# An antibody Fv against a DUF211 domain protein from Thermoprotei

The target, a DUF211 domain-containing protein or one domain of it: MIKRLVLDVLIPIKGPSIVDIAENLSRVKGVNAVNITVKEVDVETQNIIVVIEGENIDFGETRVLIEELGGVIHSVDQVVAGKKIVEVPREIYEEL

The starting Fv: VH: QVQLVQSGSEVKKPGASVTVSCKASGYTDNEYLIHWVRQAPGQGLEWIGWIYIGSGNTNYGQKFEDRVSMTRETSISTAYMELRSLRSDDTAVYYCLTIKYIDFVRFDYWGQGTLVTVSS VL: DIQMTQSPSTLSASVGDRVTITCRASQTINYQLAWYQQKPGKAPNILIYKADSLANGVPARFSGGGSGTEFTLTISGLQPDDFATYYCQQYRLLPLTFGQGTKVEIK

Folding the sequences together gives this model.
């Protein structure tokens, strides 16, 4: 059961806003919270980090919804699954 | 090429249920949504909801939430929309629809429509 | 829910005319606006998405404009094939909602 997804997403400058994406994702079953942070902005696109937390999150449904909004998932940067969230230990995080 | 083919027209009495099917071809996996939209005669379009084909998870418009059920059978690439407790104002053409992006270009694929007539 | 309002409801024009249809959203939809053409007895066909991006195979005489709450569809050099009903549709937030339609009648 997926409890967290961290997605690296590419969206067009002239397309969905991070507010639009967050609001739509928050309405998906199993999603409890959404945080979106802009990582980089280019002339044509922006790169965003999408954090989704909840209970039994459906990755496929999430991906297809982002795509229908006009985004492209560049990478899946983190997945947390199981009965609880396990955070990345500080010493491993700092080596990244 | 994606193609959506719907079941034939239906005539129903008030209080009955109807199920419309939508067969999708041209997909190589189950990674898409099927949207359902209806259009009453001489009227505009109204979104009913979607189903994610991969898991069967659904998202219904609030107006329909108590009366609609969407399902799918992945082995025959077919989605179903059931509308219960039919009223005369449910008379409409019901469409299934998919949206696909290829290199940031949007493509919409619509079924041919299914006329549902509710009359006493 | 985001309400979409089109004007005019009906429009009469001659072949070769430049026609403009407007669409207003009850709240900002940024660029999340599509335009559809529908001919009698047929499913809608997408013309424009992202407010001004031409869908595949759509003639260049169609153009879209606007952002936020006000949008336009323009047909430059109306052709006989353009006799149809046109709908705007927002896809910013669920439920997806459509304008009431604009019927273009060619004299």
């Amino acid at each position: 059961m997926i409890k967290r997804l961290v997605l690296d997403v590419l969206i067009p400058i002239k397309g969905p806003s991070i507010v639009d994406i967050a609001e739509n994702l928050s309405r998906v079953k199993g999603v409890n919270a959404v945080n979106i942070t802009v990582k980089e902005v280019d002339v044509e696109t922006q790169n965003i980090i999408v954090v989704i937390e909840g209970e039994n999150i459906d990755f496929g449904e999430t991906r297809v919804l982002i795509e229908e909004l006009g985004g492209v998932i560049h990478s899946v940067d983190q997945v947390v699954a199981g009965k609880k969230i396990v955070e990345v230990p500080r010493e491993i995080y700092e080596e990244l | 090429q994606v193609q959506l083919v719907q079941s034939g027209s239906e005539v129903k009495k008030p209080g009955a249920s109807v199920t419309v099917s939508c067969k999708a071809s041209g997909y190589t996996d189950n990674e898409y949504l099927i949207h359902w939209v209806r259009q009453a005669p001489g009227q505009g379009l109204e979104w009913i909801g979607w189903i994610y084909i991969g898991s069967g998870n659904t998202n219904y418009g609030q107006k329909f939430e108590d009366r609609v059920s969407m399902t799918r059978e992945t082995s025959i690439s077919t989605a179903y929309m059931e509308l219960r407790s039919l009223r005369s104002d449910d008379t409409a053409v019901y469409y299934c629809l998919t949206i696909k992006y290829i290199d940031f270009v949007r493509f919409d694929y619509w079924g041919q429509g299914t006329l549902v007539t509710v009359s006493s | 829910d985001i309400q979409m309002t089109q004007s005019p409801s009906t429009l009469s024009a001659s072949v070769g005319d430049r026609v403009t249809i407007t669409c207003r959203a009850s709240q900002t939809i940024n660029y999340q606006l599509a335009w559809y053409q529908q001919k009698p007895g047929k499913a809608p066909n997408i013309l424009i998405y992202k407010a001004d991006s031409l869908a595949n195979g759509v003639p260049a005489r169609f153009s879209g404009g606007g952002s936020g709450t006000e949008f336009t569809l323009t047909i430059s050099g109306l052709q006989p094939d353009d006799f149809a009903t046109y709908y705007c549709q927002q896809y910013r937030l669920l439920p997806l909602t459509f304008g009431q339609g604009t019927k273009v009648e060619i004299k």

The site centred on the target's helical residues D20 to R27 and G60 to L69, bordered by strand residues L10 to P12 and V72 and by the loop around K14. VH covered mainly the G60 helix and the strands, while VL met the loop and the D20 helix. Binder residues are prefixed VH or VL and numbered sequentially along each chain; unprefixed residues belong to the target.

Each round changed the parent sequence, meaning the best design so far, and was compared with it. All structures and effects on binding came from computation, not experiment.

## 1. VH D103->G

VH D103, in CDR-H3, had no stable contact with the target. With glycine there, the Fv was expected to be a stronger binder, and it became the parent sequence.

The glycine only grazed V72, but VH F104 reached I11, VH E31 met G60, and VH Y52 gained a hydrogen bond to the E61 backbone. CDR-H2 lost its contacts with D58. Removing a charge and adding flexibility may have let CDR-H3 settle against the hydrophobic strands.

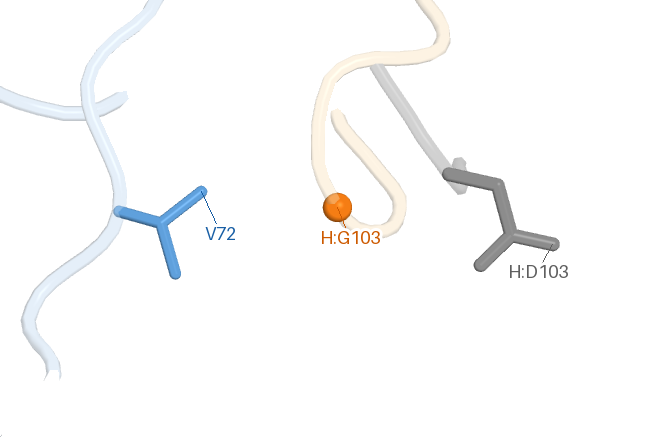
VH D103->G beside target V72, with the old side chain gray, the new residue orange and the target blue. In every panel, a dashed line is a polar contact in that particular model; the discussion ignores those that don't recur across predictions.

## 2. VH Y52->F

VH Y52, in CDR-H2, lay against G60, E61 and V64 and hydrogen-bonded to the E61 backbone. Removing its hydroxyl was predicted to be neutral, and the parent sequence stayed.

Phenylalanine covered the same residues without the hydrogen bond, suggesting that the ring mattered more. Glycine, having no side chain, leaves a flat patch on a helix where a ring can rest.

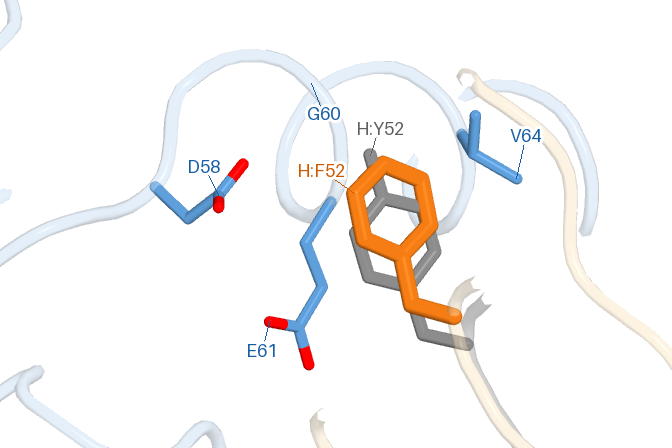
VH Y52->F with target D58, G60, E61 and V64.

## 3. VH S55->N

VH S55, also in CDR-H2, now only brushed D58 and E61. The change to asparagine brought a predicted gain and was carried forward.

The amide hydrogen-bonded to both acidic residues. Its extra length probably closed a gap that serine could not, restoring a link to D58.

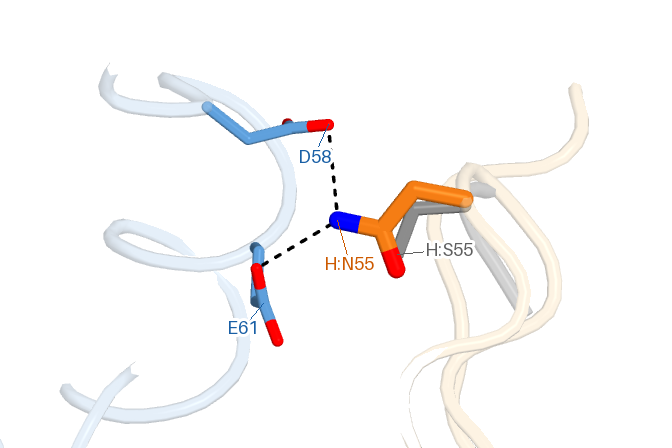
VH S55->N with target D58 and E61.

## 4. VH Y52->N

The ring of VH Y52 still covered G60, E61 and V64 when it was exchanged for a small amide. A large predicted loss followed, and tyrosine was retained.

Asparagine hardly reached E61 and V64. VH W50 lost L65, VH N57 no longer lay against E61, and the salt bridge to R63 passed from VH E31 to VH D29. The ring had apparently supported its neighbours as well as covering the helix.

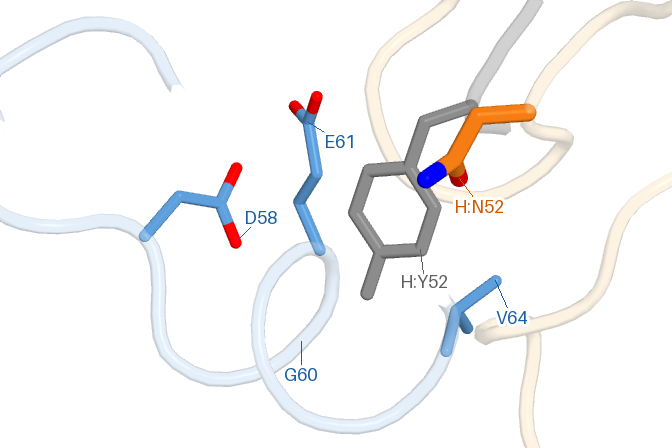
VH Y52->N with target D58, G60, E61 and V64.

## 5. VH F104->L

VH F104, in CDR-H3, spread across L10, I11, P12, T45 and V72. The leucine variant was inferior by the score and was set aside.

Leucine kept only L10 and V72, and VH I99 lost E68; new hydrogen bonds to R63 and L69 did not compensate. Although hydrophobic, leucine seemed too small for this broad patch.

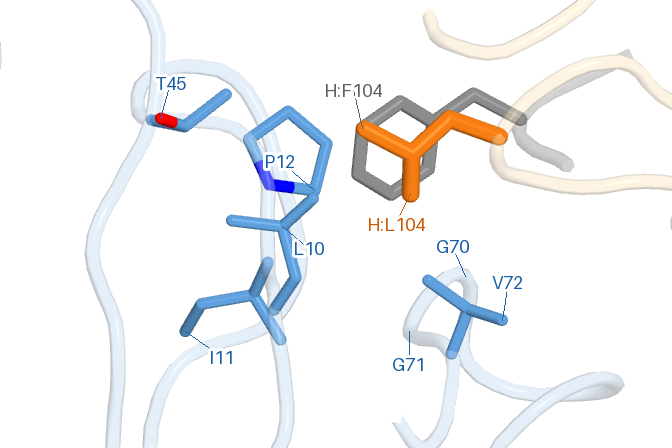
VH F104->L with target L10, I11, P12, T45 and V72.

## 6. VH L33->D + VH Y52->L

VH L33, in CDR-H1, rested on V64 and E68, while VH Y52 covered G60, E61 and V64. The double variant was expected to be a far weaker binder and was dropped.

No reliable bound arrangement emerged, so its contacts could not be read. Both changes affected the cover over V64, and this round alone could not apportion the loss.

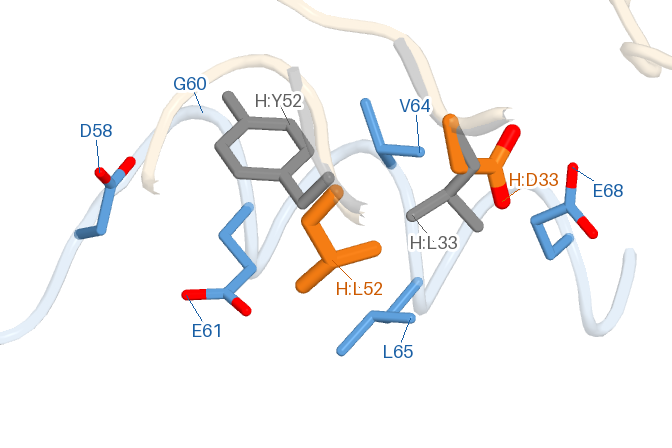
VH L33->D + VH Y52->L laid onto the earlier design's pose, with target G60, E61, V64, L65 and E68.

## 7. VH L33->D

This time only VH L33, the neighbour of V64 and E68, was replaced. Aspartate was predicted to weaken binding severely, so the parent sequence stood.

Again the Fv could not be placed with confidence. A carboxylate here would probably be buried against a valine and repelled by E68. This change alone was enough to produce a loss like that of round 6.

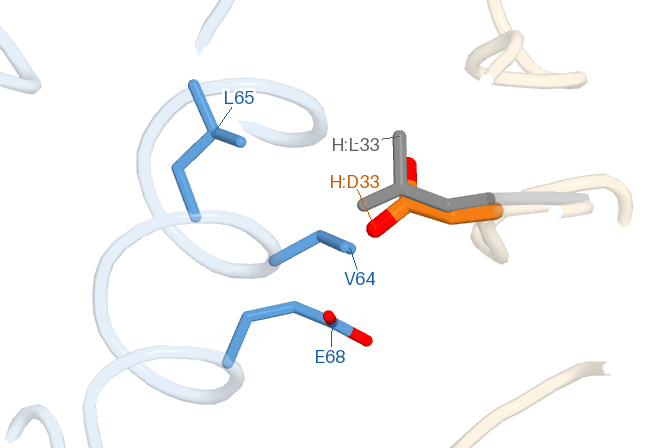
VH L33->D laid onto the earlier design's pose, with target V64, L65 and E68.

## 8. VH Y101->L

VH Y101, in CDR-H3, leaned on E67. Leucine made no clear difference to the score and was not adopted.

It kept E67 and also touched G70. A nonpolar side chain of moderate size appeared sufficient at this end of the helix.

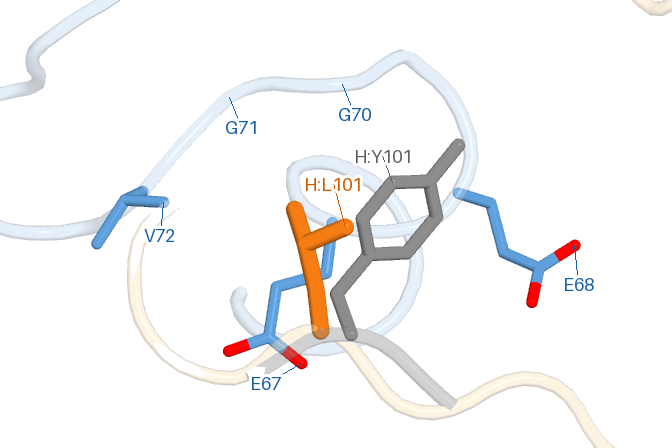
VH Y101->L with target E67, E68 and G70.

## 9. VL Y31->D

VL Y31, in CDR-L1, lay along K14. Aspartate in its place was predicted to be strongly deleterious and was discarded.

It touched K14 and G15 and hydrogen-bonded to the G15 backbone. However, VL D52 lost its salt bridge to K14, and VL K50 lost P12 and K14. Lysine has a long hydrocarbon stem as well as a charge, and exchanging its nonpolar neighbour for an acid may have unsettled the whole arrangement.

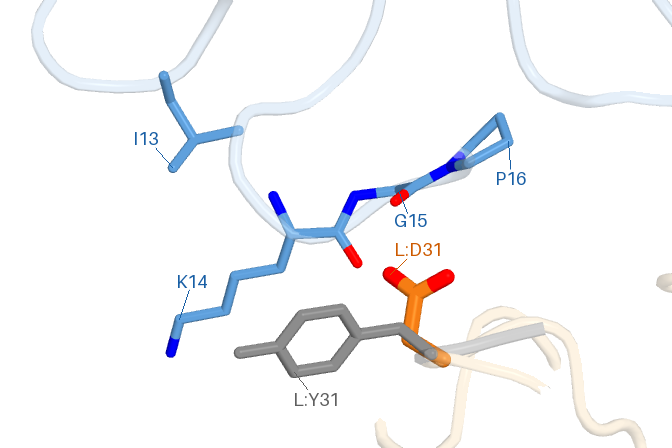
VL Y31->D with target I13, K14, G15 and P16.

## 10. VH Y101->F + VL P95->L

VH Y101 contacted E67, whereas VL P95, in CDR-L3, had no lasting target contact. Together the changes were predicted to strengthen binding, and both entered the parent sequence.

The phenylalanine lay against E67 and E68, while the leucine just grazed R27. VL Y31 gained G15, VL Q32 hydrogen-bonded to the L69 backbone, and VL R92 formed a salt bridge with E23. Replacing proline may have relaxed CDR-L3, or the ring may have seated better, but neither change was tested alone.

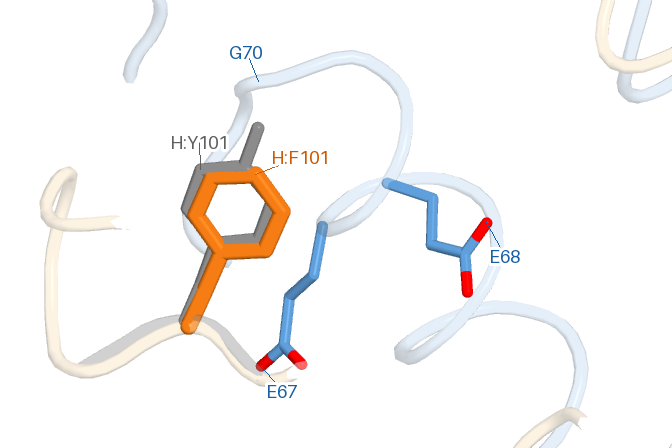
VH Y101->F with target E67, E68 and G70.

## 11. VH L33->F + VL K50->E

VH L33 sat against V64 and E68, and VL K50, in CDR-L2, against P12 and K14. The pair gave a predicted loss, and neither was kept.

The phenylalanine added L65, but VH W50 lost that residue, VH I99 lost E68 and VH E31 lost G60. The glutamate kept K14 without forming a salt bridge and gave up P12. Crowding by the ring, the charge reversal, or both could have been responsible.

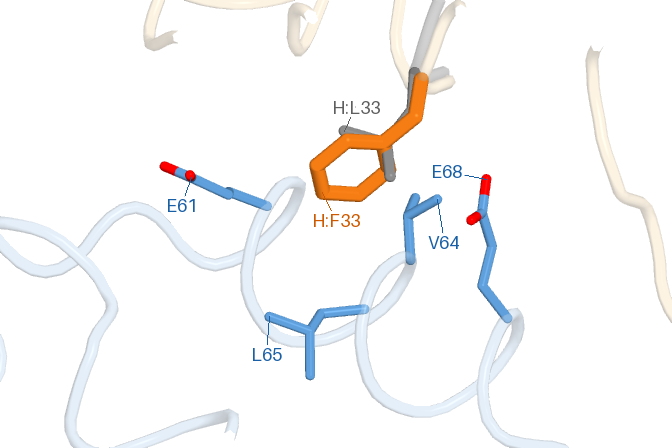
VH L33->F with target E61, V64, L65 and E68.

## 12. VH Y52->N

In the updated parent sequence, VH Y52 retained its contacts with G60, E61 and V64. The asparagine variant was far inferior by the score, as in round 4, and was dropped.

The amide merely skimmed E61. VH W50 again lost L65, the R63 salt bridge again shifted to VH D29, and VH I99 lost E68. The changes of round 10 had evidently not made the ring dispensable.

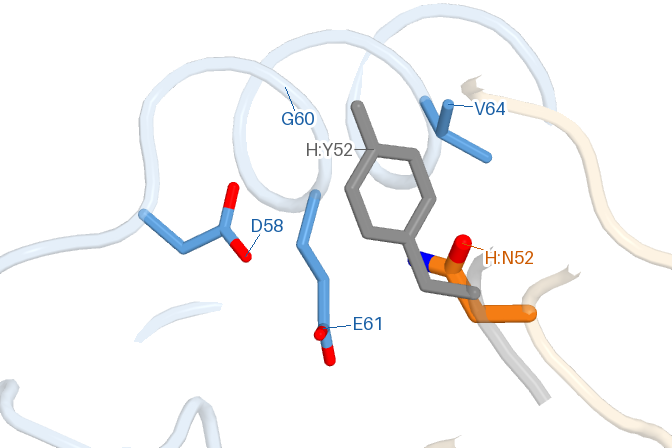
VH Y52->N with target D58, G60, E61 and V64.

## 13. VL Y31->F

VL Y31 now bordered both K14 and G15. Phenylalanine was expected to bind about equally well, and the parent sequence remained.

Both contacts survived, so the hydroxyl seemed to contribute little.

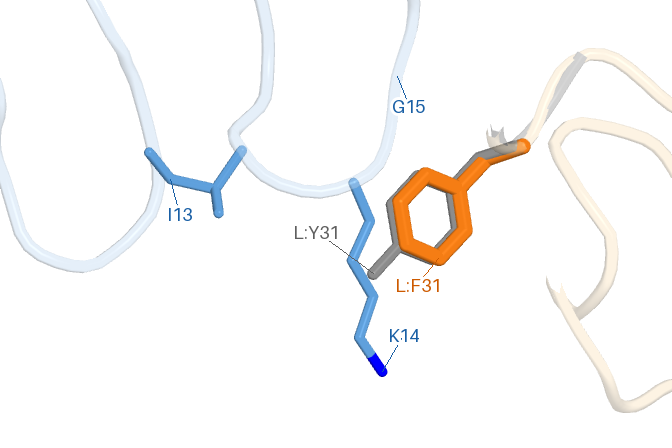
VL Y31->F with target I13, K14 and G15.

## 14. VH N57->L

VH N57, in CDR-H2, touched K29 and E61 and hydrogen-bonded to the latter. Leucine was predicted to weaken binding greatly and was not retained.

It made only glancing contact with either residue. Though similar in size to asparagine, leucine cannot donate a side-chain hydrogen bond, and it probably left this charged patch without a suitable partner.

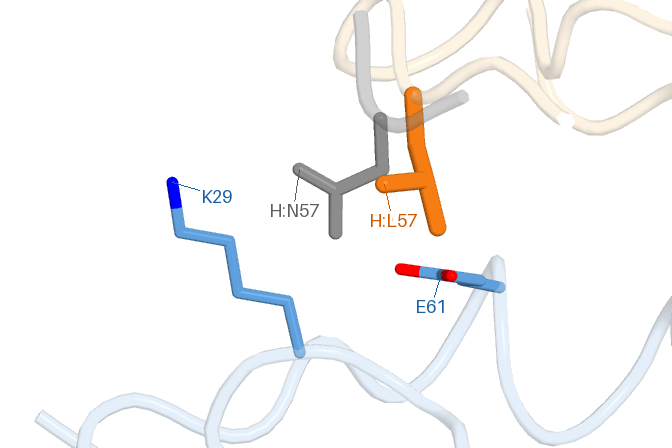
VH N57->L with target K29 and E61.

## 15. VH Y52->L + VL N30->H

VH Y52 covered G60, E61 and V64, and VL N30, in CDR-L1, hydrogen-bonded to D20. The combination was predicted to be deleterious, leaving the parent sequence in place.

Histidine preserved the bond to D20 and added S17. Leucine held E61 and V64 but lost G60 and the backbone hydrogen bond. The R63 salt bridge moved to VH D29, VH E31 approached the like-charged D58, and VL R92 lost its bridge to E23. The resemblance to rounds 4 and 12 pointed toward the missing ring, although the changes were not separated.

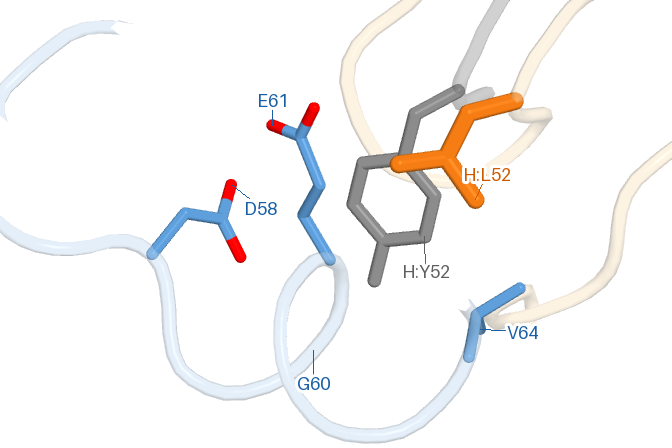
VH Y52->L with target D58, G60, E61 and V64.

## 16. VL Y31->I

VL Y31, alongside K14 and G15, was exchanged for a branched aliphatic residue. Neither gain nor loss was predicted, and tyrosine stayed.

Isoleucine kept both contacts. VL N30 gained a hydrogen bond to the G15 backbone, while VL K50 lost K14. Taken with rounds 9 and 13, this suggested a need for nonpolar bulk, aromatic or not.

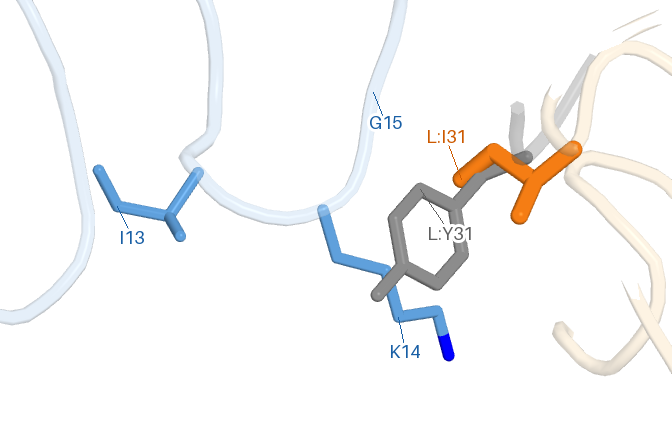
VL Y31->I with target I13, K14 and G15.

## The final design

The best design came from round 10 and carried VH S55->N + VH Y101->F + VH D103->G + VL P95->L. It was expected to be a far stronger binder than the starting Fv, and its interface was modelled with confidence.

Its sequence: VH: QVQLVQSGSEVKKPGASVTVSCKASGYTDNEYLIHWVRQAPGQGLEWIGWIYIGNGNTNYGQKFEDRVSMTRETSISTAYMELRSLRSDDTAVYYCLTIKFIGFVRFDYWGQGTLVTVSS VL: DIQMTQSPSTLSASVGDRVTITCRASQTINYQLAWYQQKPGKAPNILIYKADSLANGVPARFSGGGSGTEFTLTISGLQPDDFATYYCQQYRLLLLTFGQGTKVEIK

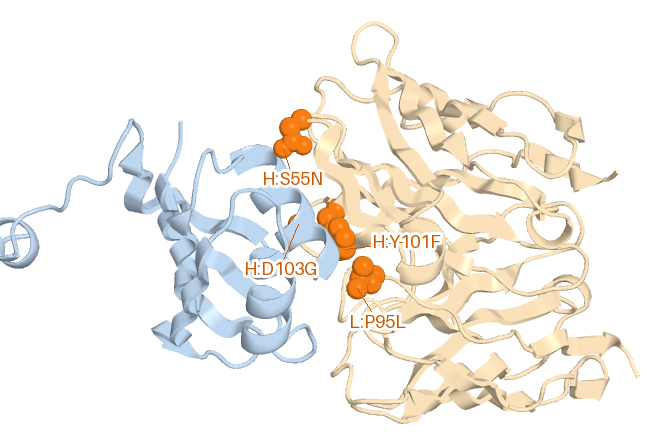
The final complex, with the target pale blue, the binder pale orange and side chains that differ from the start as orange spheres.

## What the target wants from a binder

The predictions favored nonpolar cover on the G60 helix and adjoining strands: an aromatic ring at VH 52 over G60 and V64, leucine at VH 33 against V64 and E68, and phenylalanine at VH 104 across the patch around L10 and V72, with glycine preceding it. VL 31 accepted tyrosine, phenylalanine or isoleucine beside K14, and VH 101 was similarly tolerant beside E67.

At the acidic D58 and E61, the predictions favored hydrogen-bond donors, with asparagine at both VH 55 and VH 57. The final model also paired VH E31 with R63, VH H35 with E68, VL D52 with K14, and VL R92 with D20 and E23, though these binder positions were never varied.

The changes to avoid, by these predictions, were aspartate at VH 33 or VL 31, a small polar residue at VH 52, a smaller side chain at VH 104, and a nonpolar replacement for the amide at VH 57.